Antibody mutations against a Bacillaceae general stress protein

The target is a general stress protein from Bacillaceae, or possibly one domain of it: MAVIKELTTENEWNDMYRKSNEKKVYIFKHSTQCPISAEANEVYEKYVSNYTEDDAEFCLVKVIESRPVSNLIANDLEVTHHSPQLIIVEDESPSWCDTHRNITIESIKTALNEI

The starting antibody Fv, with the heavy and light chains each numbered sequentially: VH: QVQLQQSGPGLVKPSGTLSLTCAVSGASVLGGQDWSWVRQSPGRGLEWIGGIDVRGRPYYSPSLKSRVTMSVDQPKNQFSLHLTSVTAADTAVYYCARDLGGLDYWGQGTLVTVSS VL: DIQLTQSPSSLSVSVGDRVTITCRASQAIYEALAWYQQKPGKAPKLLLYAYDSLESGVPSRFSGSGSGTDFTLTISSLQPEDFATYYCQHDDLIQFFGGGTKVEIK

Folding the sequences together gives this model.
């Protein structure tokens, strides 16, 4: 059973950034004060709770509480910041990204088949 | 380095359609960044018109959404603006820009005059 | 819709002065605030993003601060090249610009 790791330090992001050379790294940017982000977080948690393989890392960053980490991710990946936002990182590059109400079980599954 | 090159006519008749294209080099239009159109007039200042998200889906300023469409041409690595039913109030300098948490690269600007 | 109100609309200042420009949002926008400098005939230039993060190549005399609805751009010691118009922007999905602040020579 896969679990979501919250990233709260730049070093934790740096470790996952490098880990993306070995396995897929999912980064969910969460705004704890936004209802749309709460909906997307429920989708993300449901997807991860049903994930059975050992080929991915699942992460979350709270964009208000851990703003330096959120900014570093956007800068390193060159992906426009949004919240909620889900990014799949492979080989230190974004391979898929979506935002807001477009983060659904179906869109995540589609992304896995596109790669 | 990212560069944005604008093209399109600088004169449009009233009630016509304003059409501009932004050609991107040094980055993919669908490479993870958002892309914007912004306009500026002496009386109205800077006004965001709309944007294209990471998947090529447009989103628009509420004040213009009834008259604006945007699109991506992925093979040409370009994105475009169409604004319908123009009036003299739409006379402005139009800019395209890359949005990476701020608008960090801008096109050269196109003065579009709405005149008969 | 979010409205951004910049204050003041213009400033007359001298080289070396500390300049403070404010941007007030009609509702909380947290981190998604950018600042731009624009000179006549040119496109705006990004100075700061995420309200206090300095864009690459921008001098350290520029700084940003803010909380929730109230944001400030500060120029610690104005240089001759800093005479320009400054804009704030809410830069999230739907975007809005402030009305601008013209910084001109006294």
């Amino acid at each position: 059973m896969a679990v979501i790791k919250e990233l709260t330090t730049e070093n934790e992001w740096n470790d996952m950034y490098r880990k993306s050379n070995e396995k897929k790294v999912y980064i969910f940017k969460h705004s704890t004060q936004c209802p749309i982000s709460a909906e997307a977080n429920e989708v993300y948690e449901k997807y991860v709770s049903n994930y059975t393989e050992d080929d991915a890392e699942f992460c979350l960053v709270k964009v208000i509480e851990s703003r330096p980490v959120s900014n570093l991710i956007a800068n390193d990946l060159e992906v426009t910041h949004h919240s909620p936002q889900l990014i799949i990182v492979e080989d230190e590059s974004p391979s898929w990204c979506d935002t807001h109400r477009n983060i659904t079980i179906e869109s995540i599954k589609t992304a896995l088949n596109e790669i | 380095q990212v560069q944005l090159q604008q093209s399109g006519p600088g004169l449009v008749k009233p009630s016509g359609t304003l059409s501009l294209t932004c050609a991107v080099s040094g980055a993919s239009v669908l490479g993870g960044q958002d892309w914007s159109w912004v306009r500026q007039s002496p009386g109205r200042g800077l006004e965001w018109i709309g944007g294209i998200d990471v998947r090529g889906r447009p989103y628009y300023s509420p004040s213009l959404k009834s008259r604006v469409t945007m699109s991506v041409d992925q093979p040409k690595n370009q994105f475009s603006l169409h604004l319908t039913s123009v009036t003299a109030a739409d006379t402005a300098v139009y800019y395209c820009a890359r949005d990476l948490g701020g608008l960090d690269y801008w096109g050269q600007g196109t003065l579009v005059t709405v005149s008969s | 819709d979010i409205q951004l109100t910049q204050s003041p609309s213009s400033l007359s200042v001298s080289v070396g002065d500390r300049v403070t420009i404010t941007c007030r949002a009609s509702q909380a926008i947290y981190e998604a605030l950018a600042w731009y400098q624009q000179k006549p005939g040119k496109a705006p230039k990004l100075l700061l993003y995420a309200y206090d993060s300095l864009e690459s190549g921008v001098p350290s005399r520029f700084s940003g601060s803010g909380s929730g609805t109230d944001f400030t751009l500060t120029i610690s010691s104005l240089q001759p090249e800093d005479f320009a118009t400054y804009y704030c922007q809410h830069d999230d999905l739907i975007q809005f610009f402030g009305g601008g602040t013209k910084v001109e020579i006294k």

Every structure and binding outcome here is computed, and none is measured.

1. Q: What happens when heavy leucine 100, in CDR-H3, is mutated to tyrosine? A: The candidate ranks lower than the starting design, which remains the template. The leucine packs against target Glu78 and Val79, whereas the tyrosine variant cannot be placed on the target with confidence. The larger, stiffer ring may not fit there, but without a reliable structure that is a guess.

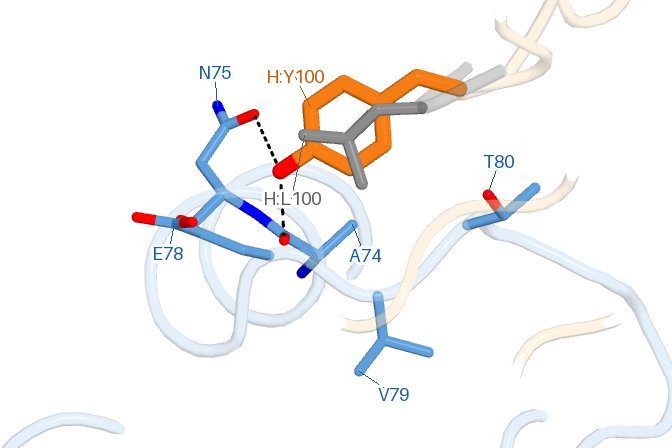
Heavy leucine 100 to tyrosine near target Glu78 and Val79, with the old side chain in gray, the new one in orange and target residues in blue. These views use one predicted model apiece and draw its polar contacts as dashes; the text counts only contacts that most of the models share.

2. Q: How does light tyrosine 30 to tryptophan, in CDR-L1, fare? A: The mutation is predicted to be neutral and is not kept. Tyrosine rests against target Gln33 and Ile64, and tryptophan retains only the Ile64 contact. A larger ring seems to offer nothing extra.

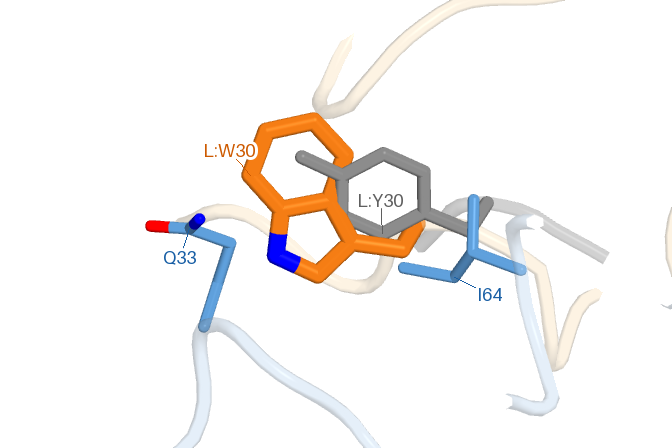
Light tyrosine 30 to tryptophan, with target Gln33 and Ile64.

3. Q: What is the effect of heavy aspartate 34 to alanine, in CDR-H1? A: Predicted affinity is much higher, and this candidate becomes the template. Alanine keeps the packing and backbone hydrogen bond with target Thr80 but gives up the hydrogen bond to target His82. Heavy Val54 now packs on target Thr80, heavy Leu100 forms a backbone hydrogen bond with target His81, and light Tyr30 reaches target Cys34. Heavy Gln33 and Arg57 lose contacts with target Glu78 and Asn102, respectively, while heavy Asp53 no longer sits near the like charge of target Asp98. Burying a carboxylate here plausibly costs more than its hydrogen bond repays.

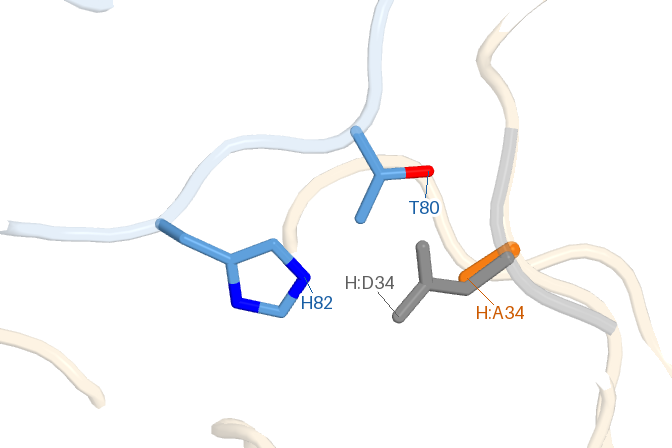
Heavy aspartate 34 to alanine, with target Thr80 and His82.

4. Q: Where does heavy glycine 32 to phenylalanine, also in CDR-H1, rank? A: It ranks higher and is carried forward. Glycine offers only a backbone hydrogen bond to target Thr80. Phenylalanine preserves that bond and lays its ring against target Val79 and the strand residues Pro94, Ser95, Trp96 and Cys97. Heavy Gln33 and Arg57 also regain their contacts with target Glu78 and Asn102. Covering this largely nonpolar patch is the likely source of the gain.

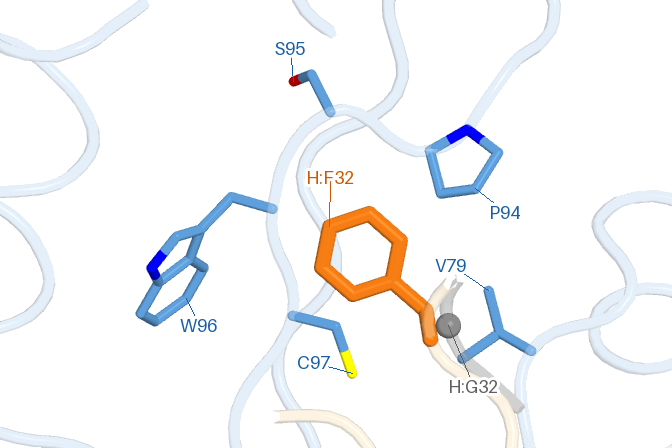
Heavy glycine 32 to phenylalanine, with target Val79 and Pro94 through Cys97.

5. Q: What follows from heavy alanine 34 to threonine? A: Predicted binding is about the same, so alanine stays. Both residues pack on target Thr80 and bond to it through the backbone, although heavy Val54 loses its own contact with that residue. The site appears to accept either small, uncharged side chain, consistent with aspartate's charge being the liability.

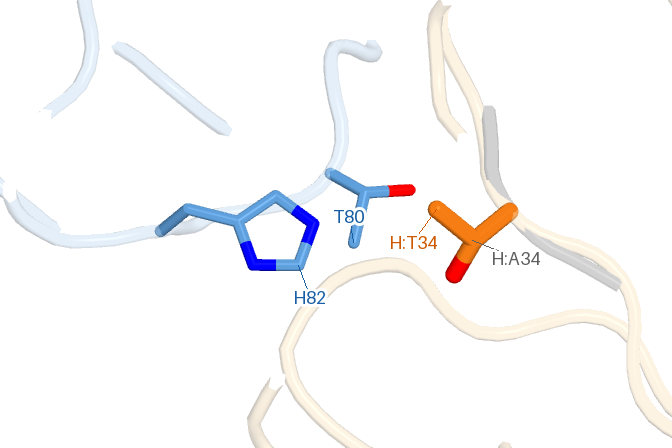
Heavy alanine 34 to threonine, with target Thr80 and His82.

6. Q: How does light aspartate 52 to tryptophan, in CDR-L2, compare with the template? A: It ranks about level and is set aside. Aspartate forms a salt bridge with target Arg67, while tryptophan makes no lasting contact. Light Tyr51 also lets go of that arginine, and light Asp92 loses its hydrogen bond to target His82. However, light Glu31 takes up a salt bridge with target Arg67, which may compensate.

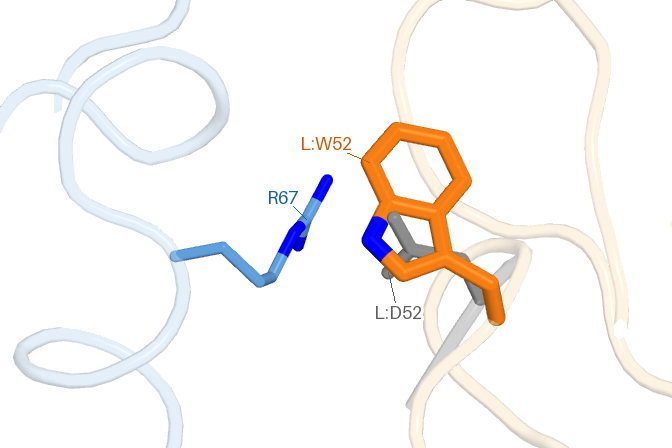
Light aspartate 52 to tryptophan, with target Arg67.

7. Q: What does light tyrosine 30 to leucine do? A: Predicted affinity is essentially unchanged, and the template stands. Tyrosine now packs on target Gln33 and Cys34, whereas leucine leans on target Ile64. Light Glu31 gains packing on target His81, and light Asp92 loses its bond to target His82. An aromatic ring seems unnecessary at this position.

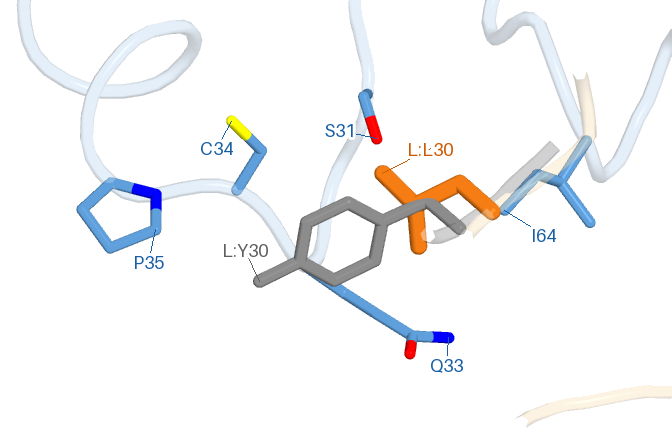
Light tyrosine 30 to leucine, with target Gln33, Cys34 and Ile64.

8. Q: What comes of light tyrosine 51 to phenylalanine, in CDR-L2? A: This is predicted to be neutral, and tyrosine is retained. The ring still packs on target Arg67, but the hydrogen bond to it goes with the hydroxyl. The bond from light Asp92 to target His82 disappears too. Neither seems to contribute much, perhaps because water can satisfy these polar groups instead.

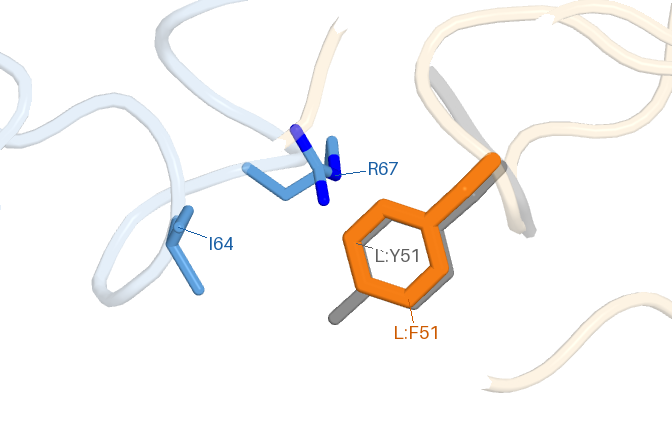
Light tyrosine 51 to phenylalanine, with target Ile64 and Arg67.

9. Q: How does heavy phenylalanine 32 to asparagine fare? A: Predicted binding is weaker, so phenylalanine stays. Asparagine keeps the backbone bond to target Thr80 and touches target Val79, Pro94 and Cys97, but not Ser95 or Trp96. Heavy Arg57 also loses target Asn102, and light Leu93 loses target His82. A small polar amide probably covers the nonpolar patch less well than a ring.

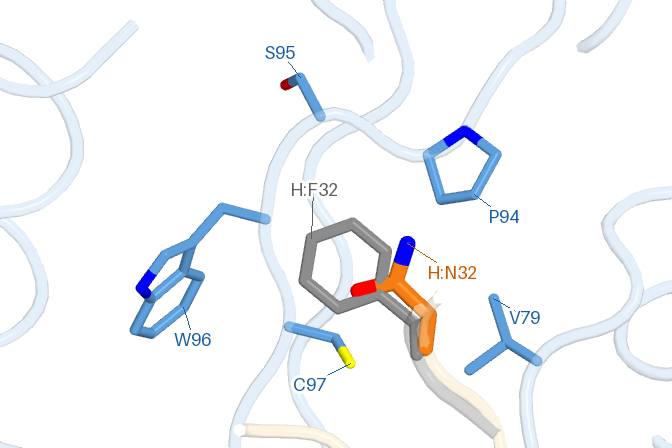
Heavy phenylalanine 32 to asparagine, with target Val79 and Pro94 through Cys97.

10. Q: What is the result of heavy glutamine 33 to histidine, in CDR-H1? A: The candidate ranks far lower and is dropped. Both residues hydrogen-bond to the backbone of target Glu78, so that contact does not explain the fall. Elsewhere, heavy Leu100 trades its backbone bond with target His81 for packing on target Thr80, and heavy Asp53 approaches the like charge of target Asp98. Light Tyr51 leaves target Arg67, while light Tyr30 gains target Pro35. The rigid ring may shift how the whole antibody sits.

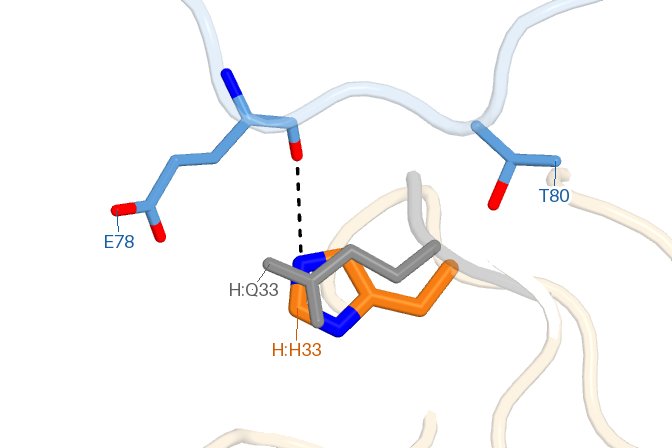
Heavy glutamine 33 to histidine, with target Glu78 and Thr80.

11. Q: What happens with heavy arginine 57 to aspartate, in CDR-H2? A: The mutation is predicted to be deleterious and is not adopted. Arginine forms a salt bridge with target Asp98 and packs on target Asn102, while aspartate holds on to nothing. Heavy Val54 also loses target Cys97, and light Leu93 loses target His82. Reversing the charge likely replaces attraction with repulsion, and the shorter side chain has less reach.

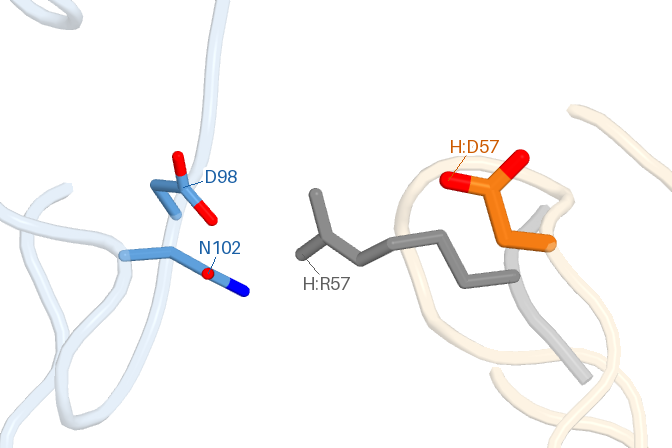
Heavy arginine 57 to aspartate, with target Asp98 and Asn102.

12. Q: Where does light tyrosine 30 to methionine rank? A: It ranks alongside the template, which is kept. Methionine retains the packing on target Gln33 but not Cys34. Heavy Arg55 gains a salt bridge with target Asp98, light Glu31 packs on target His81, and light Asp92 loses its bond to target His82. These exchanges apparently amount to little.

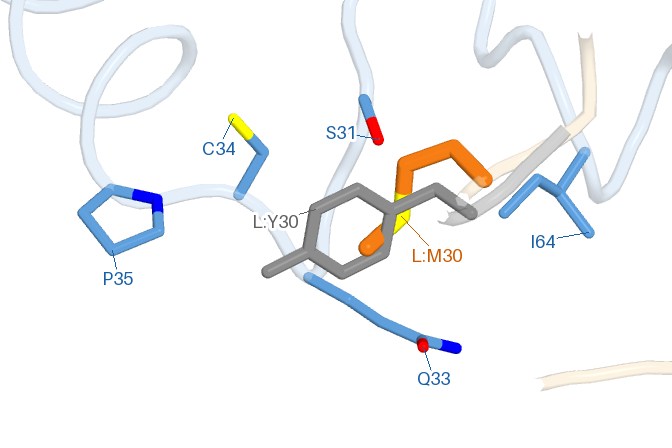
Light tyrosine 30 to methionine, with target Gln33, Cys34 and Ile64.

13. Q: What is the effect of heavy phenylalanine 32 to arginine? A: Predicted affinity is much lower, and phenylalanine remains. Its ring spans target Val79 and Pro94 through Cys97, whereas the arginine variant yields no trustworthy complex. A long, charged side chain presumably suits this nonpolar patch poorly, though no reliable contacts are available to confirm it.

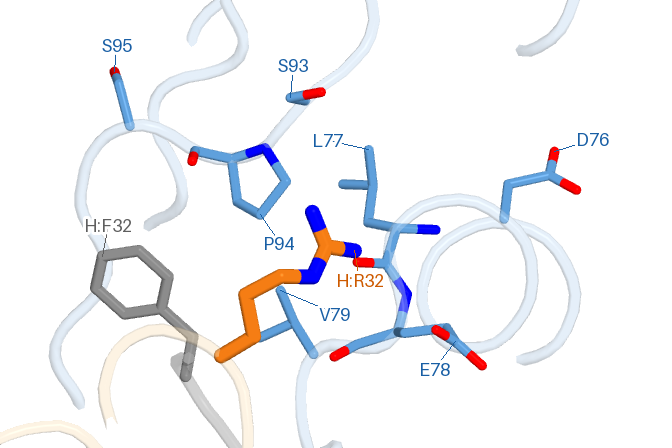
Heavy phenylalanine 32 to arginine, overlaid on the template's pose, with target Glu78, Val79, Pro94 and Ser95.

14. Q: How does heavy arginine 55 to glutamine, in CDR-H2, compare? A: There is no clear change in rank, so arginine stays. It packs on target Asp98, while glutamine instead hydrogen-bonds to the backbone of target Cys97. Heavy Val54 loses its packing on target Thr80. Positive charge seems dispensable here, perhaps because heavy Arg57 already pairs with target Asp98.

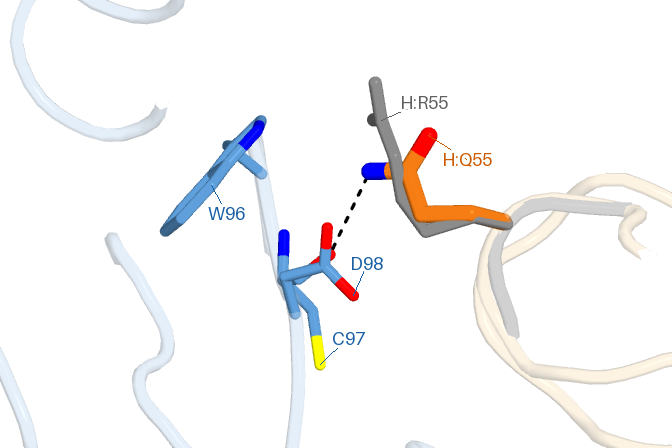
Heavy arginine 55 to glutamine, with target Trp96, Cys97 and Asp98.

15. Q: What does light tyrosine 30 to isoleucine do? A: Predicted binding holds about steady, and the mutation is not kept. Isoleucine retains target Cys34 and exchanges target Gln33 for Ser31 and Ile64. Light Asp92 again loses its bond to target His82. This surface seems to accommodate hydrophobic side chains of many shapes without preferring one.

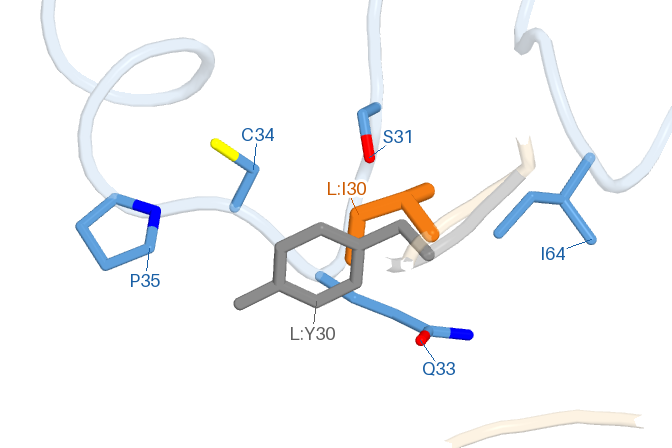
Light tyrosine 30 to isoleucine, with target Ser31, Gln33, Cys34 and Ile64.

16. Q: What follows from heavy phenylalanine 32 to tyrosine? A: The change is predicted to be neutral, leaving the template as it is. Tyrosine reproduces the ring packing and the backbone bond to target Thr80, and adds a hydrogen bond to the backbone of target Ser95. The ring probably does the work, with the new bond merely offsetting the hydroxyl's lost contact with water.

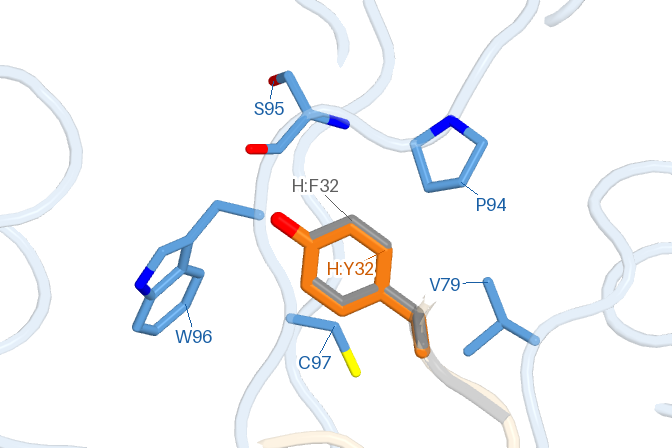
Heavy phenylalanine 32 to tyrosine, with target Val79 and Pro94 through Cys97.

17. Q: How does heavy leucine 100 to proline fare? A: It ranks lower, so leucine is retained. The backbone bond with target His81 survives, but the packing on target Glu78 and Val79 is lost, although heavy Gln33 now packs on that glutamate. Together with the tyrosine result, this suggests a site matched to leucine's size and shape.

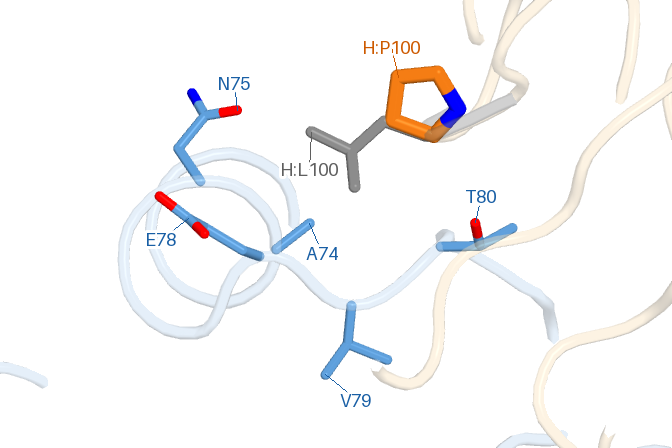
Heavy leucine 100 to proline, with target Glu78, Val79 and Thr80.

18. Q: What comes of heavy glycine 101 to leucine, in CDR-H3? A: The mutation is predicted to be beneficial and joins the template. Glycine only grazes target His81, whereas leucine packs against it and against Asn71 and Ala74 on a target helix. Light Tyr30 also gains a hydrogen bond to the backbone of target Gln33. The leucine likely fills space that glycine leaves empty.

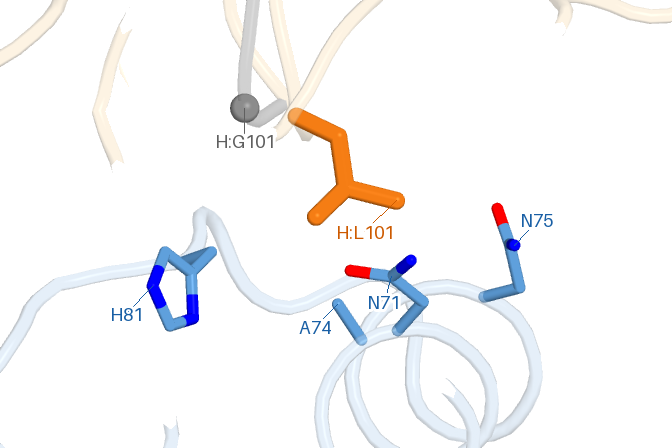
Heavy glycine 101 to leucine, with target Asn71, Ala74, Asn75 and His81.

The best design combines heavy glycine 32 to phenylalanine, aspartate 34 to alanine and glycine 101 to leucine. It ranks far higher than the start, and its interface is predicted with confidence.

Final sequence: VH: QVQLQQSGPGLVKPSGTLSLTCAVSGASVLGFQAWSWVRQSPGRGLEWIGGIDVRGRPYYSPSLKSRVTMSVDQPKNQFSLHLTSVTAADTAVYYCARDLLGLDYWGQGTLVTVSS VL: DIQLTQSPSSLSVSVGDRVTITCRASQAIYEALAWYQQKPGKAPKLLLYAYDSLESGVPSRFSGSGSGTDFTLTISSLQPEDFATYYCQHDDLIQFFGGGTKVEIK

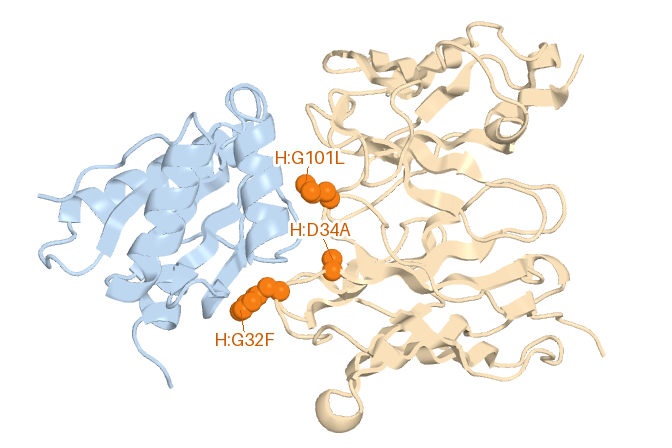
The whole final complex, with the target in pale blue, the binder in pale orange and side chains that differ from the start as orange spheres.

For this target, the predictions favor a heavy chain that grips the loop from Glu78 to His81 through backbone hydrogen bonds and surrounds it with nonpolar packing. They favor phenylalanine or tyrosine at heavy 32, over target Val79 and Pro94 through Cys97, and a small, uncharged residue at heavy 34, against target Thr80. Leucine suits both heavy 100, beside target Glu78 and Val79, and heavy 101, against target Asn71, Ala74 and His81. Glutamine is preferred at heavy 33, as is arginine at heavy 57, opposite target Asp98.

Heavy 55 and light 30, 51 and 52 tolerate the substitutions tried, with no predicted gain. The predictions argue against glycine, asparagine or arginine at heavy 32, histidine at heavy 33, aspartate at heavy 34 or 57, and tyrosine or proline at heavy 100.